The target is a nuclear transport factor 2 family protein from an Acidimicrobiia bacterium. Its site spans helices, strands and loops, mixing charged and nonpolar patches.

Target sequence: MTTAERPITESRIREFFDACNAGDVDAIASFFTHDAVYYGSLGPDDDGTAYRGVDEVRAGMAAFLGNYRDAHYSDVSVHVLGDRGFATWTFSGVPPSGEPFRYRGVDILEFAGNLIKKKDAFRKERTEPTGR

Starting antibody Fv: VH: EVQLQQSGPVLVKPGASVKISCKASGYTFDYVFTHWVRQSNGKSLEWIGRIHPDDGYPSYKHNFKDKASLTVDKSSSTAYMELHSLTSEDSAVYYCARNGNMYWGQGTTLTVSS VL: QAVVTQESALTTSPGETVTLTCRSSTGAVAFPGILNWVQEKPDHLFTGLIAGASFRLPGVPARFSGSLIGDKAALTITGAQTEDEAIYFCALWHKNNNVFGGGTKLTVL

Co-folded model of the target and the binder:
Amino acid sequence: MTTAERPITESRIREFFDACNAGDVDAIASFFTHDAVYYGSLGPDDDGTAYRGVDEVRAGMAAFLGNYRDAHYSDVSVHVLGDRGFATWTFSGVPPSGEPFRYRGVDILEFAGNLIKKKDAFRKERTEPTGR
Amino acid sequence: EVQLQQSGPVLVKPGASVKISCKASGYTFDYVFTHWVRQSNGKSLEWIGRIHPDDGYPSYKHNFKDKASLTVDKSSSTAYMELHSLTSEDSAVYYCARNGNMYWGQGTTLTVSS
Amino acid sequence: QAVVTQESALTTSPGETVTLTCRSSTGAVAFPGILNWVQEKPDHLFTGLIAGASFRLPGVPARFSGSLIGDKAALTITGAQTEDEAIYFCALWHKNNNVFGGGTKLTVL
């Protein structure tokens, strides 16, 4: 059951990113409604790869973070307006290739009470610098 | 290529503080955590904590929260660990590492002599 | 809280295949990408071998491989050599803590 009487706060969303940074998959899942949807910033479809329901969301977040050694969200800025919001961040990590990298991104969020109902993730894709 | 060069061995008396440096080269220092680990009396490894240059909030294992202070200097690609209120039980070899223990510094031997 | 358990010692011979295991007290390895394997040779020489369950780092000999076997992580040395005599640690990231196993002393006779 959601805690729909308690509105989401910016502090609550920062706690979500803290759970991601801790690699605490159970804590991560506890921030979502049972029918939540997570749209990954990558994937073959217009919405990337979609994870539907808290069990798939848990697995999708775990898989994303698990692709990187030392996965880390930094410079997190959260804005909440009613049952919607967004968080901008810098993500860094070391993929299996061994070369560290960093990119900025945003989550577009929808809430039900103090839980996340939808997390729609977007990233700045980094390409090779064009020479001059 | 990837190198983590630590400061030299230290001999101090109980109650002192020391600061150990770890200079990184061969990678983009700002993109990764630097981890700190110690090895006491031969075999066991203890993780102390880690720090990422993009934020100001290092993470510590609970029993090291009051023992260690981690900082970084981005301009010199150097991580630092300051150890406080030293006792003989803190005598160990201290290492920095990146990638969660994939590339290691050469170690800094700390001897706290009573 | 979490405890990572490894064999304390194993003995093998040159040319043999040996497998070292790493088990977490928290159950099956849930975040395989946050597991790693490290080799310690004399004079405190630490070298990373495997990142995650199976990714061999650049420069690590091909005889080293990582895998998941049941609820454990495994490091396999196929065709062990005398220079592989060392202590092998696994480590697991769990709830903001990098938890090392006790290390396996591998002897190659």

None of these antibodies has been made or assayed, so all structures and outcomes are predictions. Numbering is sequential along each chain. Antibody residues are marked heavy or light, and unmarked residues belong to the target. Each candidate is built on the best design so far, the incumbent, and compared with it.

## Candidate 1

Problem: What does light I34->T do in CDR-L1?

Solution: Predicted affinity holds level, so the incumbent stays. Isoleucine hydrogen-bonds to R69 through its backbone, whereas the smaller, polar threonine only grazes that residue.

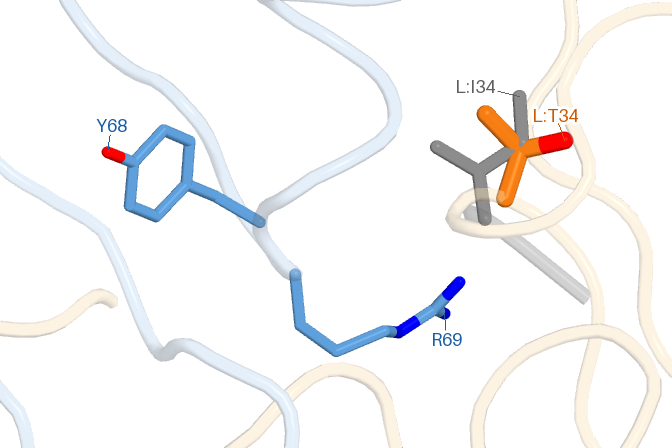
Light I34->T near Y68 and R69, with the old side chain gray, the new one orange and target residues blue. Dashes in these pictures mark polar contacts in a single prediction; the text goes by what most predictions agree on, which may be fewer bonds.

## Candidate 2

Problem: How does heavy G100->N fare in CDR-H3?

Solution: It ranks about the same and is dropped. Both residues hydrogen-bond to D70 through the backbone, so the added amide seems to contribute little.

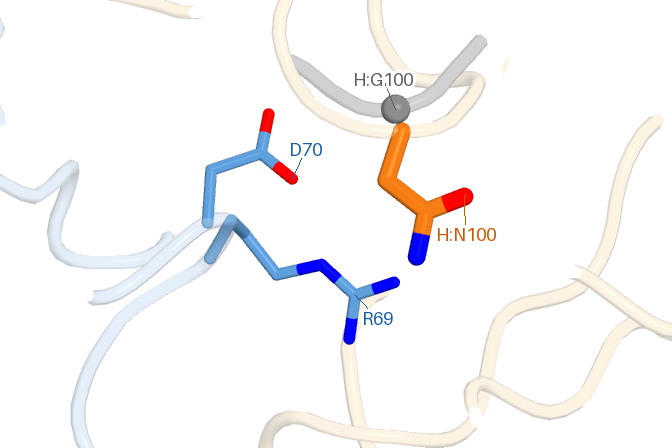
Heavy G100->N near R69 and D70.

## Candidate 3

Problem: What follows from heavy Y31->L in CDR-H1?

Solution: The modelled interaction is about as strong, and tyrosine stays. Leucine keeps the packing on P100 and R102 and adds T130, but loses F101 and the hydrogen bond to R126. An aliphatic side chain apparently suffices here.

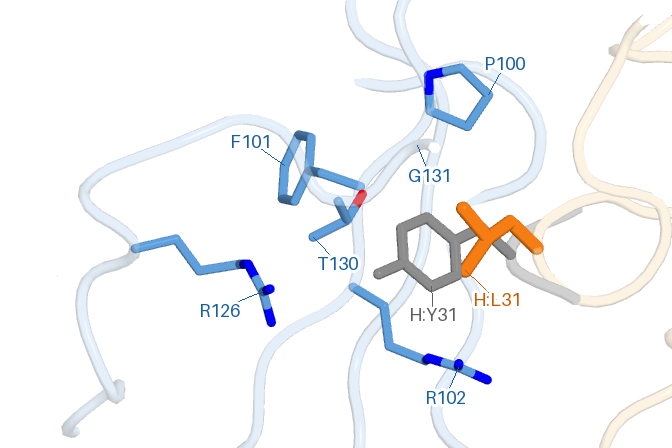
Heavy Y31->L near P100, F101, R102, R126 and T130.

## Candidate 4

Problem: What happens with heavy H52->D / light K95->S, in CDR-H2 and CDR-L3?

Solution: The pair ranks far worse and is discarded. In the incumbent, histidine lies against H72 and hydrogen-bonds to S92, while lysine rests on D24. The candidate cannot be placed reliably, so its contacts are unknown. Adding negative charge and removing positive charge may suit a site containing D24 and D70 poorly, but neither edit can be blamed alone.

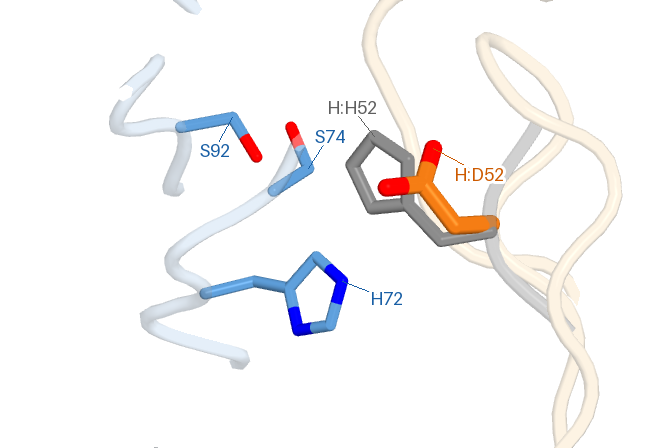
Heavy H52->D, laid onto the earlier design's pose, near H72, S74 and S92.

## Candidate 5

Problem: What about heavy H52->S / light F31->L, in CDR-H2 and CDR-L1?

Solution: This candidate outperforms the incumbent in silico, and both edits carry forward. Serine gives up histidine's contacts with H72 and S92, and leucine keeps phenylalanine's contact with A62 but not V25. Light W93 gains packing on A22, while heavy R98 and light G33 lose their hydrogen bonds to the target. These changes, mostly losses, do not explain the gain, and the credit cannot be divided.

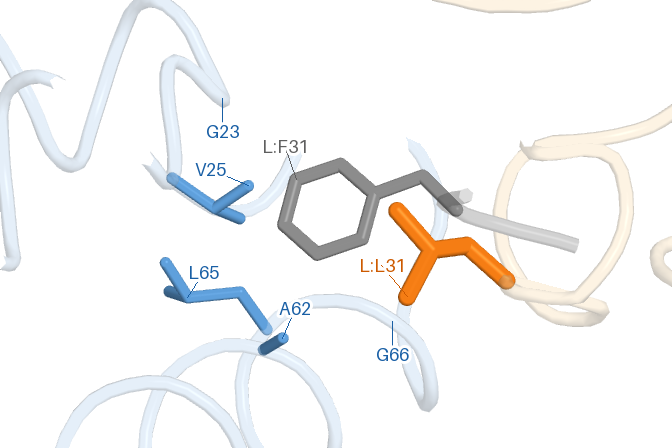
Light F31->L near G23, V25, A62, L65 and G66.

## Candidate 6

Problem: What comes of heavy D30->S in CDR-H1?

Solution: The ranking hardly moves, so aspartate remains. Neither side chain touches the target steadily, which may be why removing the charge matters little.

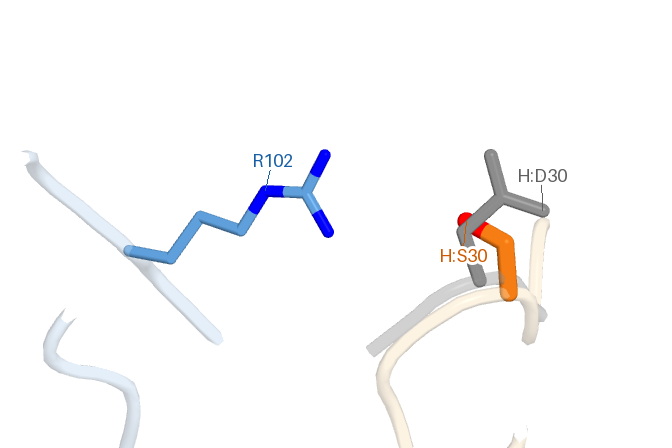
Heavy D30->S near R102.

## Candidate 7

Problem: How does heavy T28->W fare in CDR-H1?

Solution: By the model, it is about as likely to bind, and it is not kept. Threonine has no lasting contact, while the bulky tryptophan reaches T130 and G131. Heavy Y31 loses F101, however, possibly offsetting that gain.

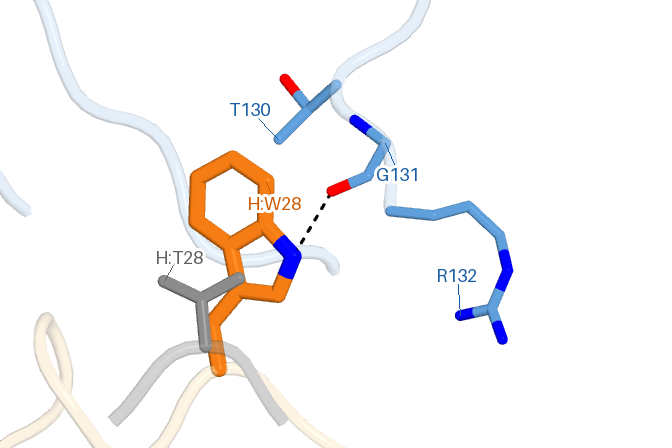
Heavy T28->W near T130, G131 and R132.

## Candidate 8

Problem: What does heavy Y31->F do in CDR-H1?

Solution: Predicted affinity rises, making this the new incumbent. Phenylalanine preserves the packing on P100, F101 and R102 and adds S92. Nearby, heavy F29 gains P100, though heavy N99 loses V94. Tyrosine no longer bonds to R126 by this stage, so shedding its hydroxyl plausibly lets the ring settle more snugly.

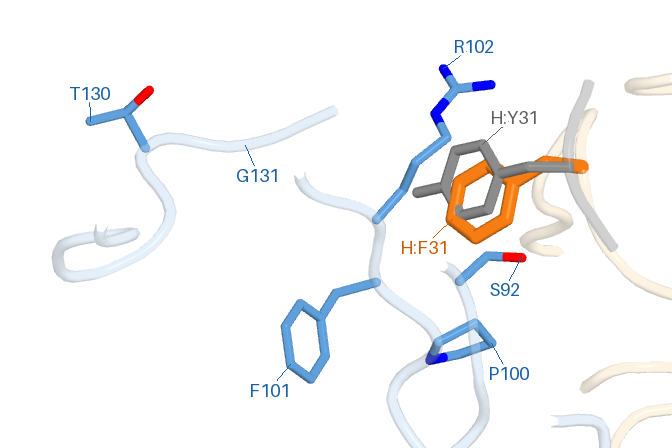
Heavy Y31->F near S92, P100, F101 and R102.

## Candidate 9

Problem: How does light I34->T fare on the present incumbent?

Solution: The modelled interaction gets stronger, and the edit is kept. Isoleucine now just brushes G66, and threonine brushes Y68 and R69. The clearer gains lie elsewhere: light L31 settles against G23 and V25, and heavy D55 against H72. Since the same edit is neutral in candidate 1, its benefit probably depends on the intervening edits, perhaps through a shift of CDR-L1.

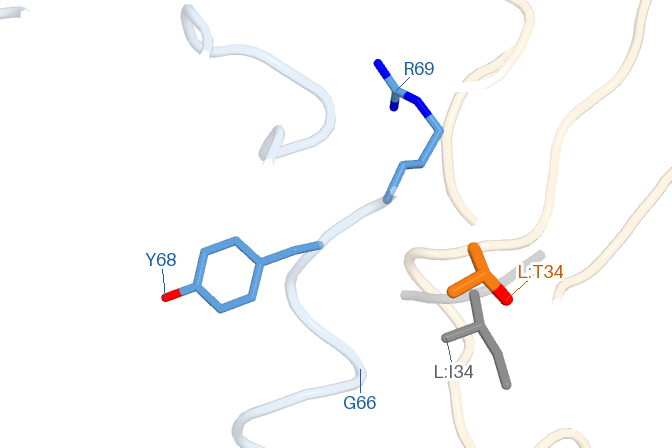
Light I34->T near G66, Y68 and R69.

## Candidate 10

Problem: What follows from light F55->Y in CDR-L2?

Solution: It roughly ties in silico, leaving the incumbent in place. Either ring lies against P96 and S97, and the hydroxyl finds no bonding partner on the target. Heavy G100 loses its backbone bond to R69 at little apparent cost.

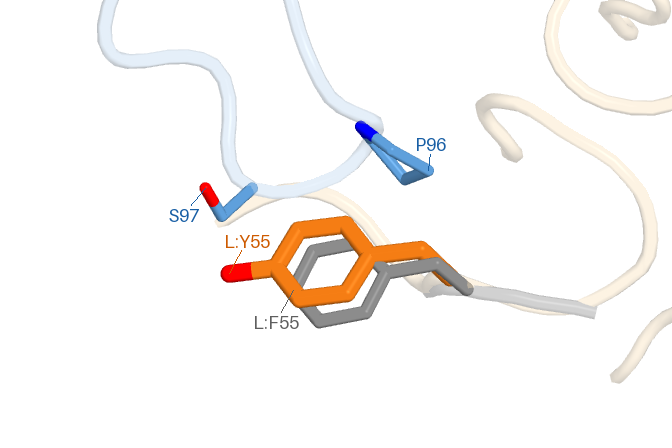
Light F55->Y near P96 and S97.

## Candidate 11

Problem: What happens with heavy D54->Y / light A30->T, in CDR-H2 and CDR-L1?

Solution: Predicted affinity falls steeply, and both edits are dropped. Tyrosine trades aspartate's salt bridge to R102 for packing on S74 and D75 and a hydrogen bond to D75. Threonine loses alanine's faint touch on V25 and A62, and contacts with N21, V25 and R69 slip elsewhere. The broken charge pair is a plausible cause, though it is not isolated.

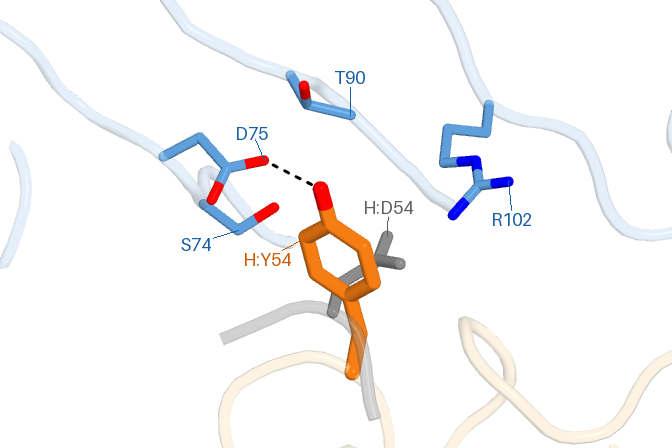
Heavy D54->Y near S74, D75, T90 and R102.

## Candidate 12

Problem: What comes of light L35->A in CDR-L1?

Solution: It underperforms in silico, so leucine stays. Neither residue holds a target contact, yet heavy F31 loses S92 and light W93 loses its bond to the N21 backbone. The larger side chain may support the binding loops from within.

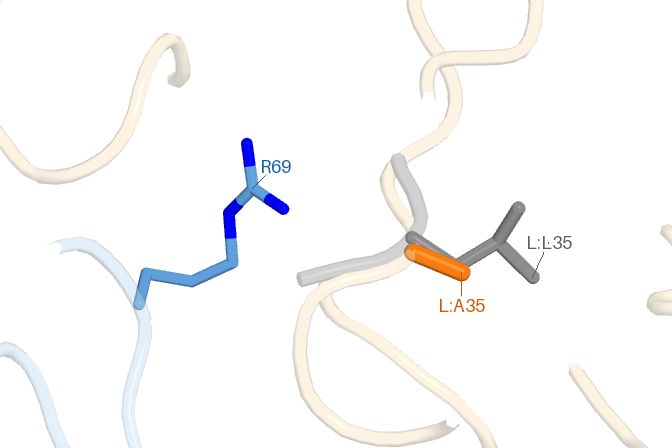
Light L35->A, shown with R69.

## Candidate 13

Problem: What about heavy D54->Y / heavy G100->A, in CDR-H2 and CDR-H3?

Solution: By the model, this pair is far less likely to bind, and the incumbent stands. Tyrosine meets S74 and hydrogen-bonds to D75 and T90, but the R102 salt bridge disappears again. Alanine leans on R69 without glycine's backbone bonds to R69 and D70. Both candidates carrying this tyrosine fare badly, which points to the salt bridge, although each includes a second edit.

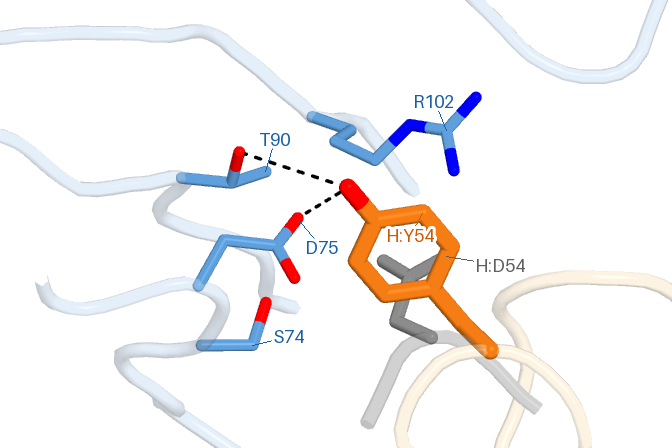
Heavy D54->Y near S74, D75, T90 and R102.

## Candidate 14

Problem: What does light W93->Y do in CDR-L3?

Solution: Predicted affinity is essentially unchanged, and tryptophan stays. Tyrosine keeps the bond to the N21 backbone and the packing on A22, and it adds G23 but loses the bond to A22. Either aromatic seems to fit.

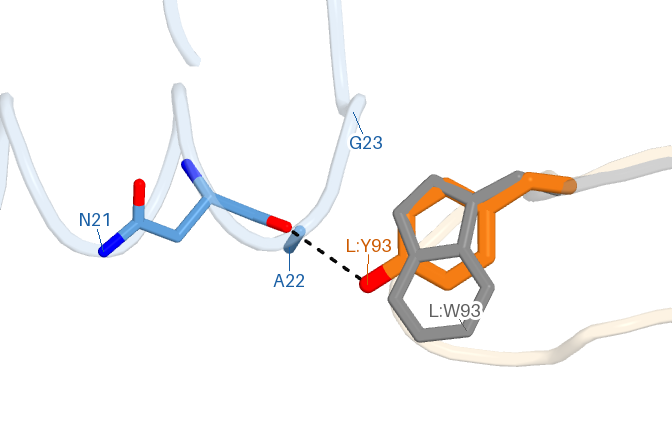
Light W93->Y near N21, A22 and G23.

## The final design

The overall best is candidate 9, carrying heavy Y31->F / heavy H52->S / light F31->L / light I34->T. It ranks far better than the start, and its interface is predicted with confidence.

Final sequence: VH: EVQLQQSGPVLVKPGASVKISCKASGYTFDFVFTHWVRQSNGKSLEWIGRISPDDGYPSYKHNFKDKASLTVDKSSSTAYMELHSLTSEDSAVYYCARNGNMYWGQGTTLTVSS VL: QAVVTQESALTTSPGETVTLTCRSSTGAVALPGTLNWVQEKPDHLFTGLIAGASFRLPGVPARFSGSLIGDKAALTITGAQTEDEAIYFCALWHKNNNVFGGGTKLTVL

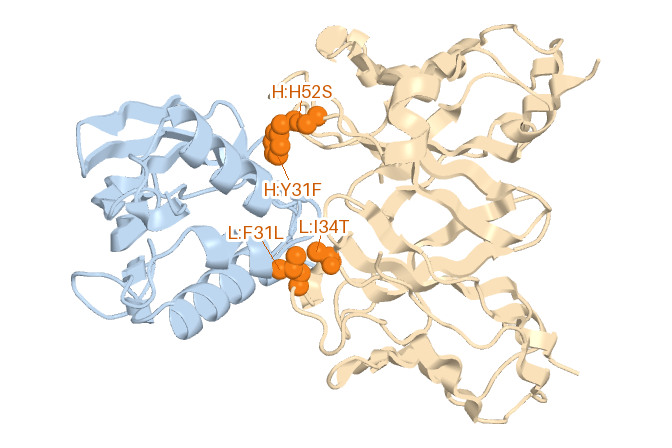
The final complex, with the target pale blue, the binder pale orange and side chains that differ from the start as orange spheres.

## What this target wants

The predictions favor a polar center flanked by nonpolar packing. At the center, heavy R50 and heavy H35 engage D70, heavy D54 pairs with R102, heavy D55 bonds to H72, and the backbone of heavy G100 holds R69 and D70.

On one flank, phenylalanine at heavy 31 suits the patch from P100 to R102. On the other, light L31 covers V25 and A62, and a hydrogen-bonding aromatic at light 93 meets N21 and A22. Either phenylalanine or tyrosine at light 55 serves P96 and S97. Light L31 is favored jointly with a small serine at heavy 52, and threonine at light 34 helps only in the later background.

The predictions argue against shrinking light L35 to alanine, against combining aspartate at heavy 52 with serine at light 95, and probably against giving up the heavy D54 salt bridge, even in exchange for new contacts.